# Design review: a minibinder for a plasmid stabilization protein

The target is a plasmid stabilization protein from Bacteroidota.

Target sequence: MKTKIKEFIGEIENAETIDEIHNVKKLKGYSTAYRWRTGDYRLGFYKDDNGIELARFVKRNDIYKVFP

Starting binder: MEIIALLFRKGKIPYLVIFDKNGKPFVNEFDRNTGSLTLIGKSSRIYDYDSKDPEKRRKVREKVAKEFGLEDYFHIQ

The two are predicted to dock like this:
């Protein structure tokens, strides 16, 4: 888990826009909710004008049961 | 596994504030050269961050930023 979170932070730091990051999708029907895909895991996060909040890191089959 | 954390920065350095199950914040500095997180601070304050109310989350984020002298993360659009 910490290794993948470090990887995600690195991706964010190297990009100018969220759209540049492969494996990120904005969730339809939500204004600030996104998910990042890494292997069998998903990182649910919020992004708005004020920051990024890491909310859930779970297996792909579980992500939409608990996030957003 | 669930995680509750906030991404901030101070200057060009990113910081990750991770909350334990009680809402106690642990501030970690990210080293982009090694990809490492290093614990640099914590607080006895307790924050109720895990909320579905966006306004409550925003207020907690503001308070945490002030406590640790951190800035909003505007790096990515």
């Amino acid at each position: 888990m910490k290794t993948k979170i470090k990887e995600f932070i690195g991706e964010i730091e190297n990009a100018e826009t969220i759209d540049e990051i492969h494996n990120v999708k904005k969730l339809k029907g939500y204004s600030t909710a996104y998910r990042w895909r890494t292997g069998d895991y998903r990182l649910g996060f919020y992004k708005d004008d004020n920051g990024i909040e890491l909310a859930r890191f779970v297996k792909r089959n579980d992500i939409y049961k608990v996030f957003p | 596994m669930e995680i509750i954390a906030l991404l901030f920065r101070k200057g060009k350095i990113p910081y990750l504030v991770i909350f334990d199950k009680n809402g106690k914040p642990f501030v970690n500095e990210f080293d982009r050269n090694t990809g490492s997180l290093t614990l640099i601070g914590k607080s006895s304050r307790i924050y109720d961050y895990d909320s579905k109310d966006p306004e409550k989350r925003r207020k907690v984020r503001e308070k945490v930023a002030k406590e640790f002298g951190l800035e909003d993360y505007f790096h990515i659009q």

All structures and outcomes here are model predictions, not experimental measurements.

## The binder's strands, helix and loops

Step 1 combines Leu16Phe and Arg57Leu in the starting binder, and predicted affinity is far lower. Originally, strand residue Leu16 rests against target Ile9, while helix residue Arg57 contacts target Tyr46 and forms a salt bridge with Glu53. The variant cannot be placed reliably, so crowding and lost charge pairing are both possible causes.

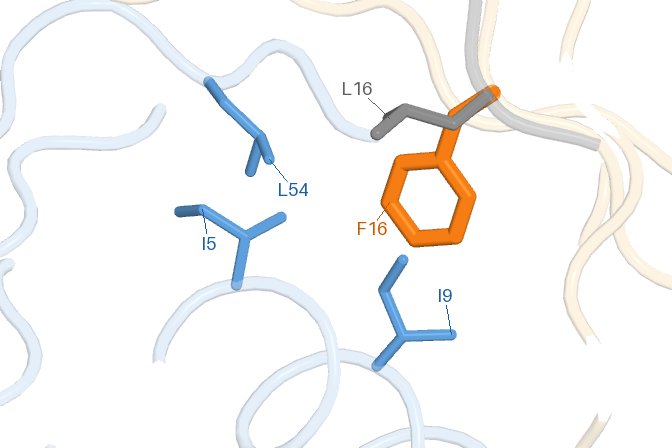
Leu16Phe overlaid on the earlier pose, with the old side chain gray, the new one orange, and target Ile5, Ile9 and Leu54 blue. The close-ups each come from a single predicted structure, whose polar contacts are dashed; some don't hold up in repeat predictions, and the text doesn't count them.

Step 2 pairs Arg61Tyr with Phe74Ile and is predicted to weaken binding. Helix position 61 exchanges a salt bridge with target Asp48 for a hydrogen bond to Glu53. Loop position 74 extends its contact from target Asp49 to Asn50 and Gly51. The binder shifts, and neither replacement can be blamed alone. The starting design remains the current lead.

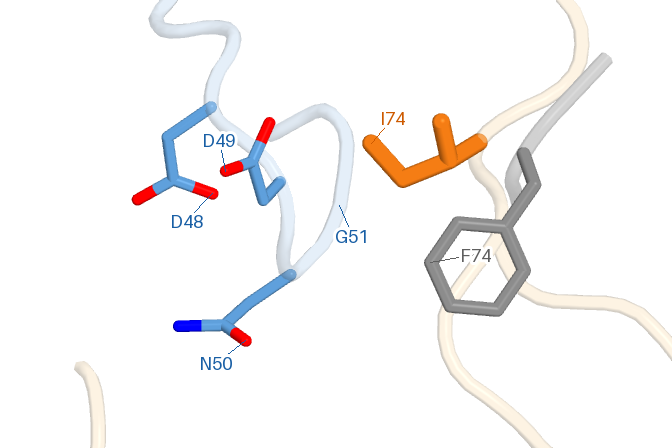
Phe74Ile beside target Asp48, Asp49, Asn50 and Gly51.

Step 3, Ile4Asn, is predicted to improve binding and becomes the current lead. In the first strand, isoleucine only grazes the target, whereas asparagine makes a backbone hydrogen bond with target Leu54. Binder Ile3 also gains contact with target Ala55 and Phe57. Closer strand pairing may outweigh the loss of binder Arg61's salt bridge.

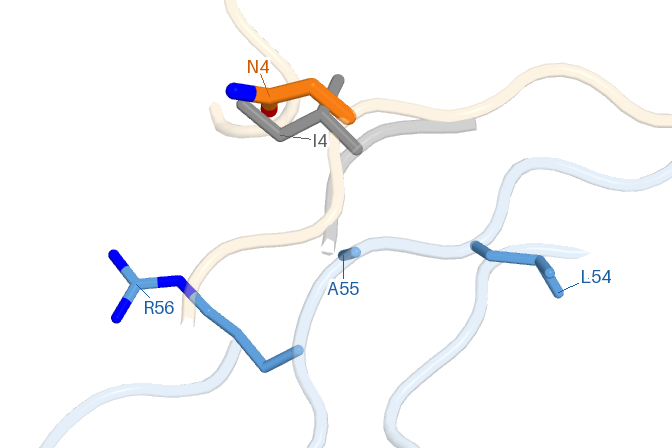
Ile4Asn alongside target Leu54, Ala55 and Arg56.

With Phe30Tyr and Ile46Ser in step 4, predicted affinity is higher, and both are kept. The third-strand ring at position 30 stays against target Ile9 but leaves Lys6. Loop position 46 has no persistent target contact before or after. These contacts neither explain the gain nor show which replacement supplies it.

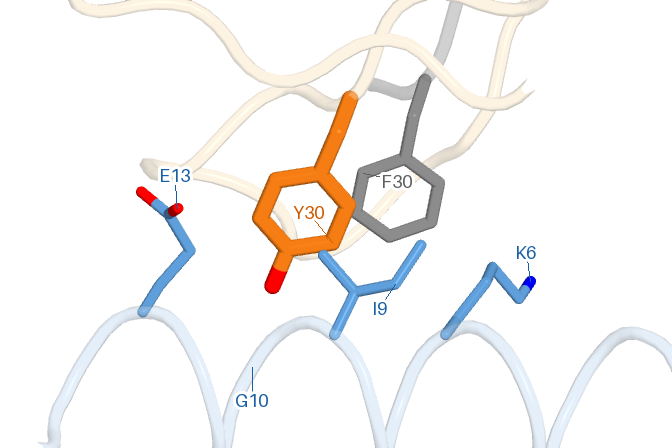
Phe30Tyr near target Lys6, Ile9, Gly10 and Glu13.

## Along the target's strands

Step 5, Leu6Ala with Arg61Glu, is far less likely to bind, by the model. In the current lead, Leu6 lies against target Glu53, and Arg61 hydrogen-bonds to the backbone of target Asn50. No dependable pose emerges for the variant. Alanine offers less packing surface and glutamate may be repelled by nearby target acids, but their effects are not separated.

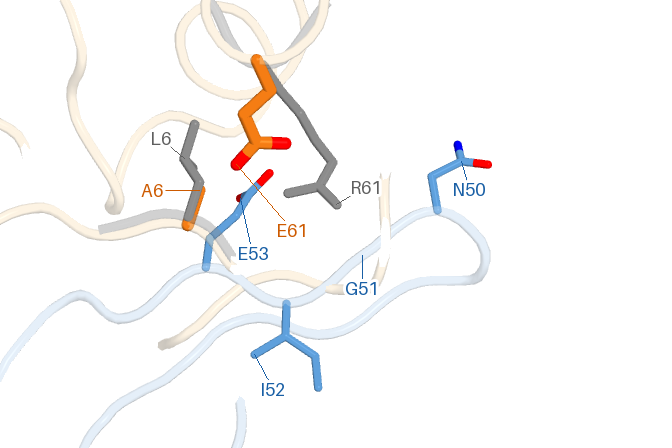
Arg61Glu and Leu6Ala overlaid on the earlier pose, with target Asn50, Gly51, Ile52 and Glu53.

Ile3Asn, step 6, is predicted to be severely damaging. Ile3, just before the first strand, nestles among target Ile5 and Leu54 through Phe57, with a backbone hydrogen bond to Ala55. Asparagine merely brushes this patch, probably because a polar amide is poorly suited to its largely nonpolar surface.

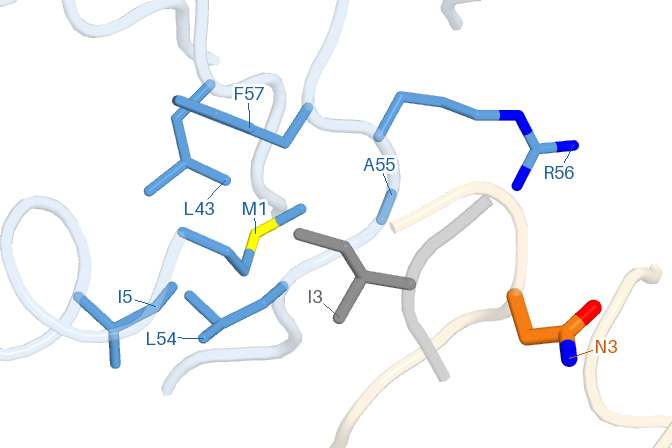
Ile3Asn among target Ile5, Leu54, Ala55, Arg56 and Phe57.

## Around target Glu13 and Glu53

Step 7, Pro14Leu, is predicted to strengthen binding and is carried forward. Proline in the second strand contacts target Glu13, while leucine only skims Ile9 and Glu13. Elsewhere some packing is lost, but binder Asn4 and Ser36 gain hydrogen bonds to target Arg56 and Lys2, respectively. The benefit may be indirect, since leucine fits a strand's backbone better than proline.

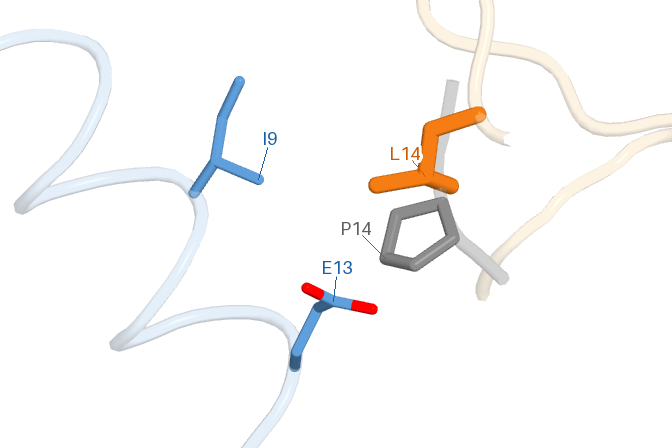
Pro14Leu with target Ile9 and Glu13.

Predicted affinity is lower with Leu6Phe in step 8. Either side chain contacts target Glu53 from the first strand. Binder Leu7 and Leu16 gain packing, but the hydrogen bonds acquired in step 7 disappear, suggesting that the bulkier ring changes how the binder sits.

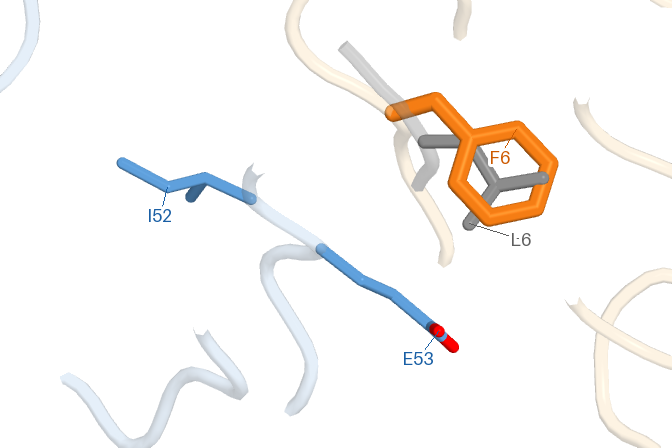
Leu6Phe next to target Ile52 and Glu53.

## The binder's helix

Step 9, Arg57Ala, is predicted to impair binding. In the current lead, arginine hydrogen-bonds to target Thr32 and leans on Tyr46; alanine scarcely reaches target Glu53. Binder Tyr49 picks up contacts with that glutamate, apparently too little to make up for the long, polar side chain.

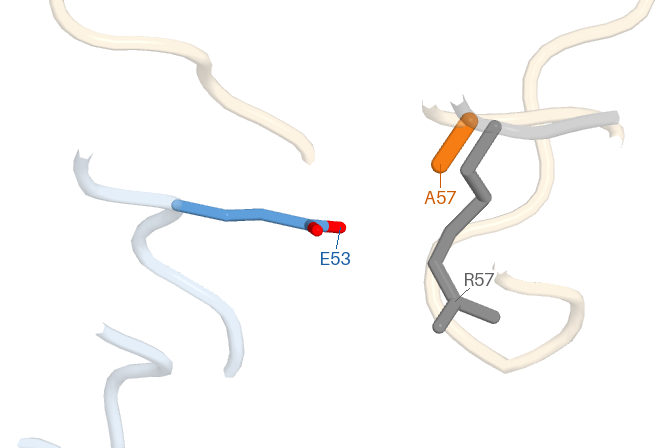
Arg57Ala near target Glu53, with the old binder overlaid on the new pose.

Pro54Leu in step 10 gives much lower predicted affinity. Proline lightly touches target Ser31 and Thr32, and leucine makes no lasting contact, so direct packing explains little. Proline may help shape the start of the helix, consistent with binder Arg57 losing its hydrogen bond to target Thr32.

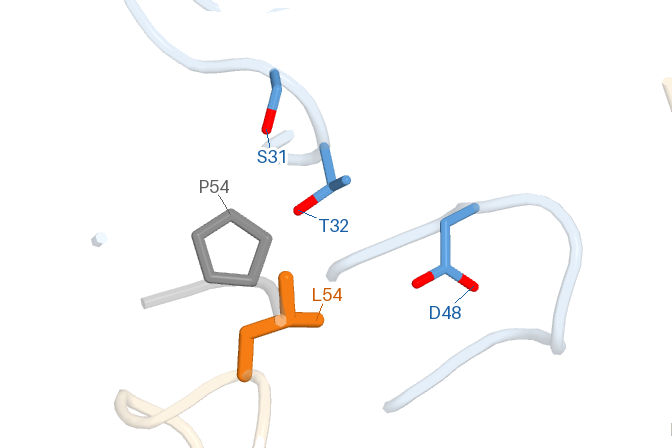
Pro54Leu with target Ser31, Thr32 and Asp48.

## The binder's first and fourth strands

Step 11, Leu7Arg, is predicted to weaken binding greatly. Leucine meets target Ile52 through both packing and a backbone hydrogen bond. Arginine holds no stable contact, and the binder adopts a different pose. A long, charged side chain is probably hard to accommodate at this hydrophobic site.

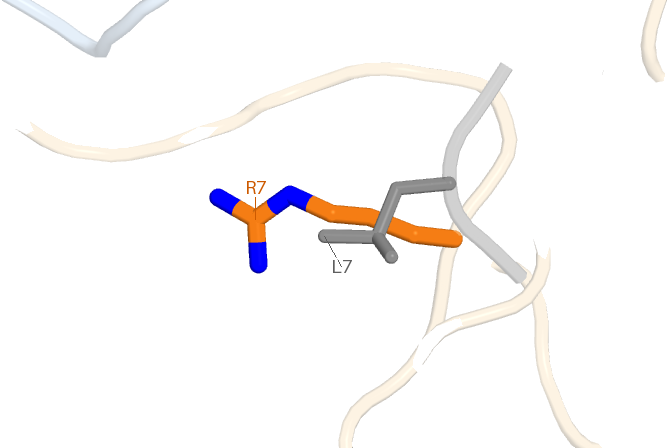
Leu7Arg, with the old binder overlaid on the new pose and no target residue close enough to draw.

Step 12 introduces Gly35Asp, and the model makes binding far less likely. Glycine sits at the fringe of target Lys2 and Lys6. Aspartate hydrogen-bonds to target Thr3 and the Lys6 backbone, but binder Ser36 loses its bond to target Lys2. The added contacts do not explain the drop; the binder may need glycine's backbone freedom here.

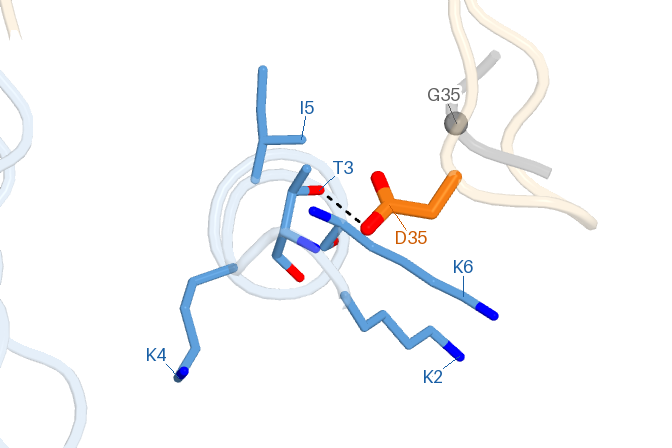
Gly35Asp beside target Lys2 through Lys6.

## The binder's tail and the target's acidic patches

His75Gln, step 13, is predicted to be damaging. Histidine in the tail hydrogen-bonds to the backbone of target Asp49 and lies against Asn50. Glutamine keeps neither contact, and binder Asn4 loses its bonds to target Leu54 and Arg56. The ring may hold a donor in place better than a flexible amide does.

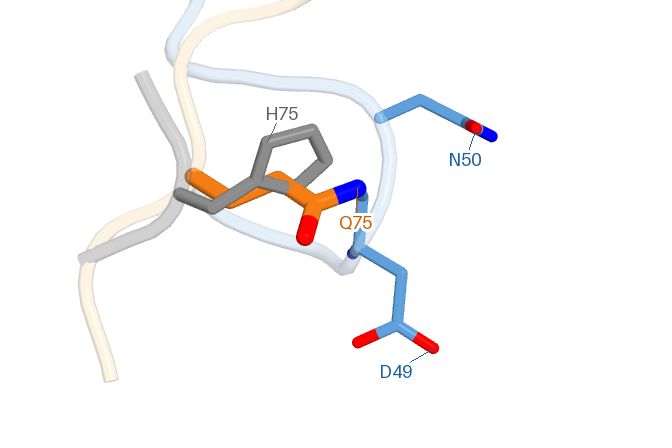
His75Gln near target Asp49 and Asn50.

Step 14, Phe74Pro, is predicted to be advantageous and joins the current lead. Phenylalanine by now contacts target Ile12, Glu13 and Ile52, and proline retains both isoleucines. Binder Tyr73 gains backbone hydrogen bonds with target Asn50 and Ile52, while binder Leu7 reaches target Leu54. Proline's rigidity plausibly sets the loop up for backbone pairing.

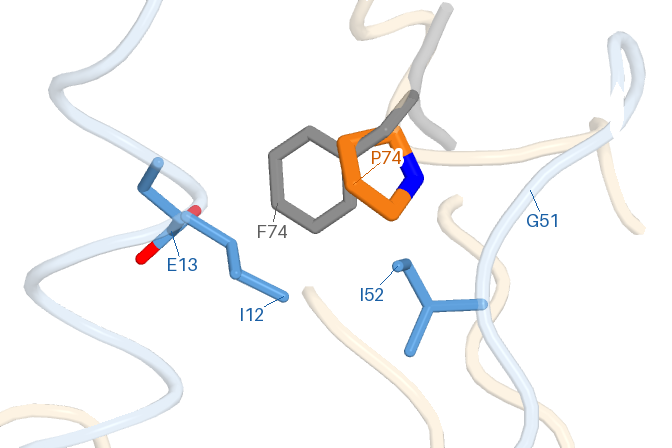
Phe74Pro with target Ile12, Glu13, Gly51 and Ile52.

With Leu14Glu in step 15, predicted affinity is far lower. Glutamate presses against target Ile9 and Glu13, which leucine only skims, and binder Asn4 and Ser36 lose their bonds to target Arg56 and Lys2. Unlike proline or leucine, it puts a negative charge beside a nonpolar residue and another acid, a likely penalty.

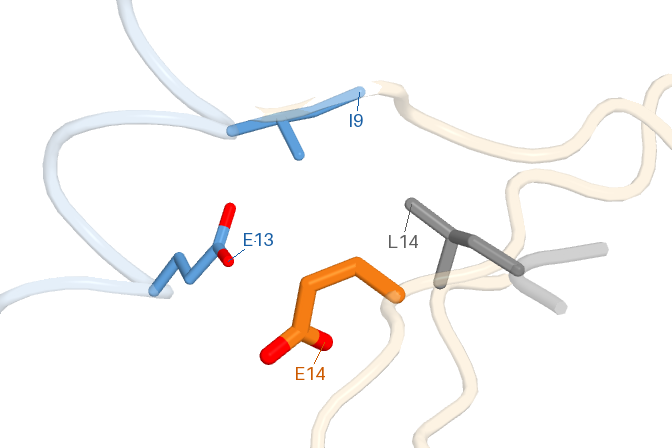
Leu14Glu beside target Ile9 and Glu13.

Step 16 joins Arg61Asp to Pro74Glu and is predicted to impair binding severely. Beforehand, Arg61 hydrogen-bonds to the backbone of target Asn50 and Ile52, and Pro74 covers target Ile12 and Ile52. The variant has no trustworthy placement. Aspartate lacks arginine's side-chain donors, and glutamate is neither rigid nor nonpolar, so either could be responsible.

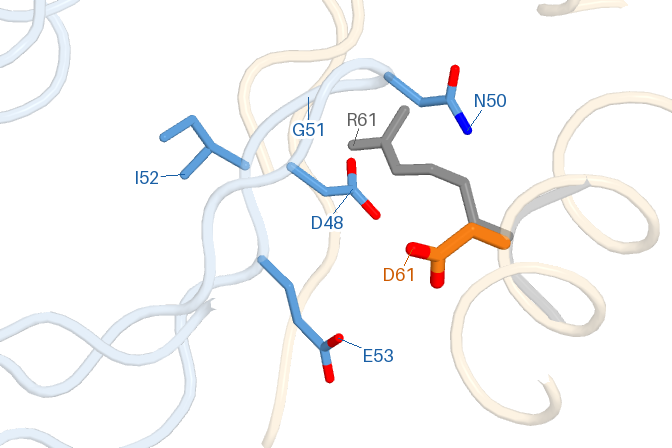
Arg61Asp overlaid on the earlier pose, with target Asp48 and Asn50 through Glu53.

## The whole interface

The best design comes from step 14 and carries Ile4Asn, Pro14Leu, Phe30Tyr, Ile46Ser and Phe74Pro. Its predicted affinity is far higher than the starting design's, and its interface is modelled with confidence.

Final binder: MEINALLFRKGKILYLVIFDKNGKPFVNEYDRNTGSLTLIGKSSRSYDYDSKDPEKRRKVREKVAKEFGLEDYPHIQ

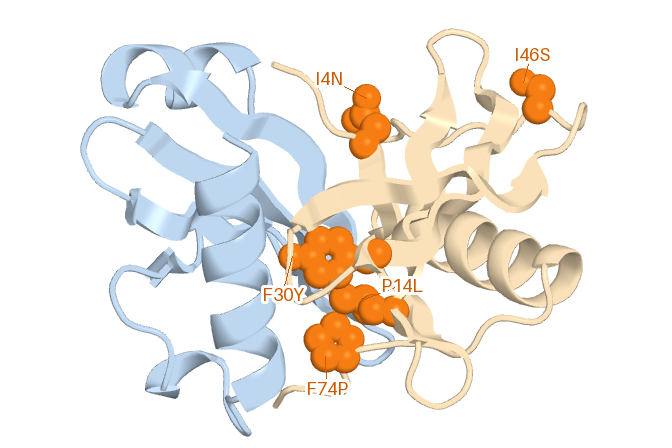
The final complex, with the target pale blue, the binder pale orange and the replaced side chains as orange spheres.

The predictions favor a binder that pairs its backbone with the target from Asn50 to Phe57, using its N-terminal segment and Tyr73. Along that edge they prefer aliphatic side chains at binder positions 3 and 7, asparagine at 4 and leucine over phenylalanine at 6. In the tail, they favor proline at 74 against target Ile12 and Ile52, followed by histidine at 75.

In the binder's helix, long hydrogen-bond donors appear to suit positions 57 and 61, although Arg61 is only ever replaced alongside another residue. Binder Glu2 and Asp50 form salt bridges with target Arg56, binder Arg32 pairs with target Glu13, and binder Ile76 and Gln77 settle around target Thr17 and Ile18; none of these positions is varied.

The predictions argue against asparagine at binder position 3, positive charge at 7 and negative charge at 14. They also favor keeping binder Gly35 and Pro54, whose slight contact with the target understates their apparent importance.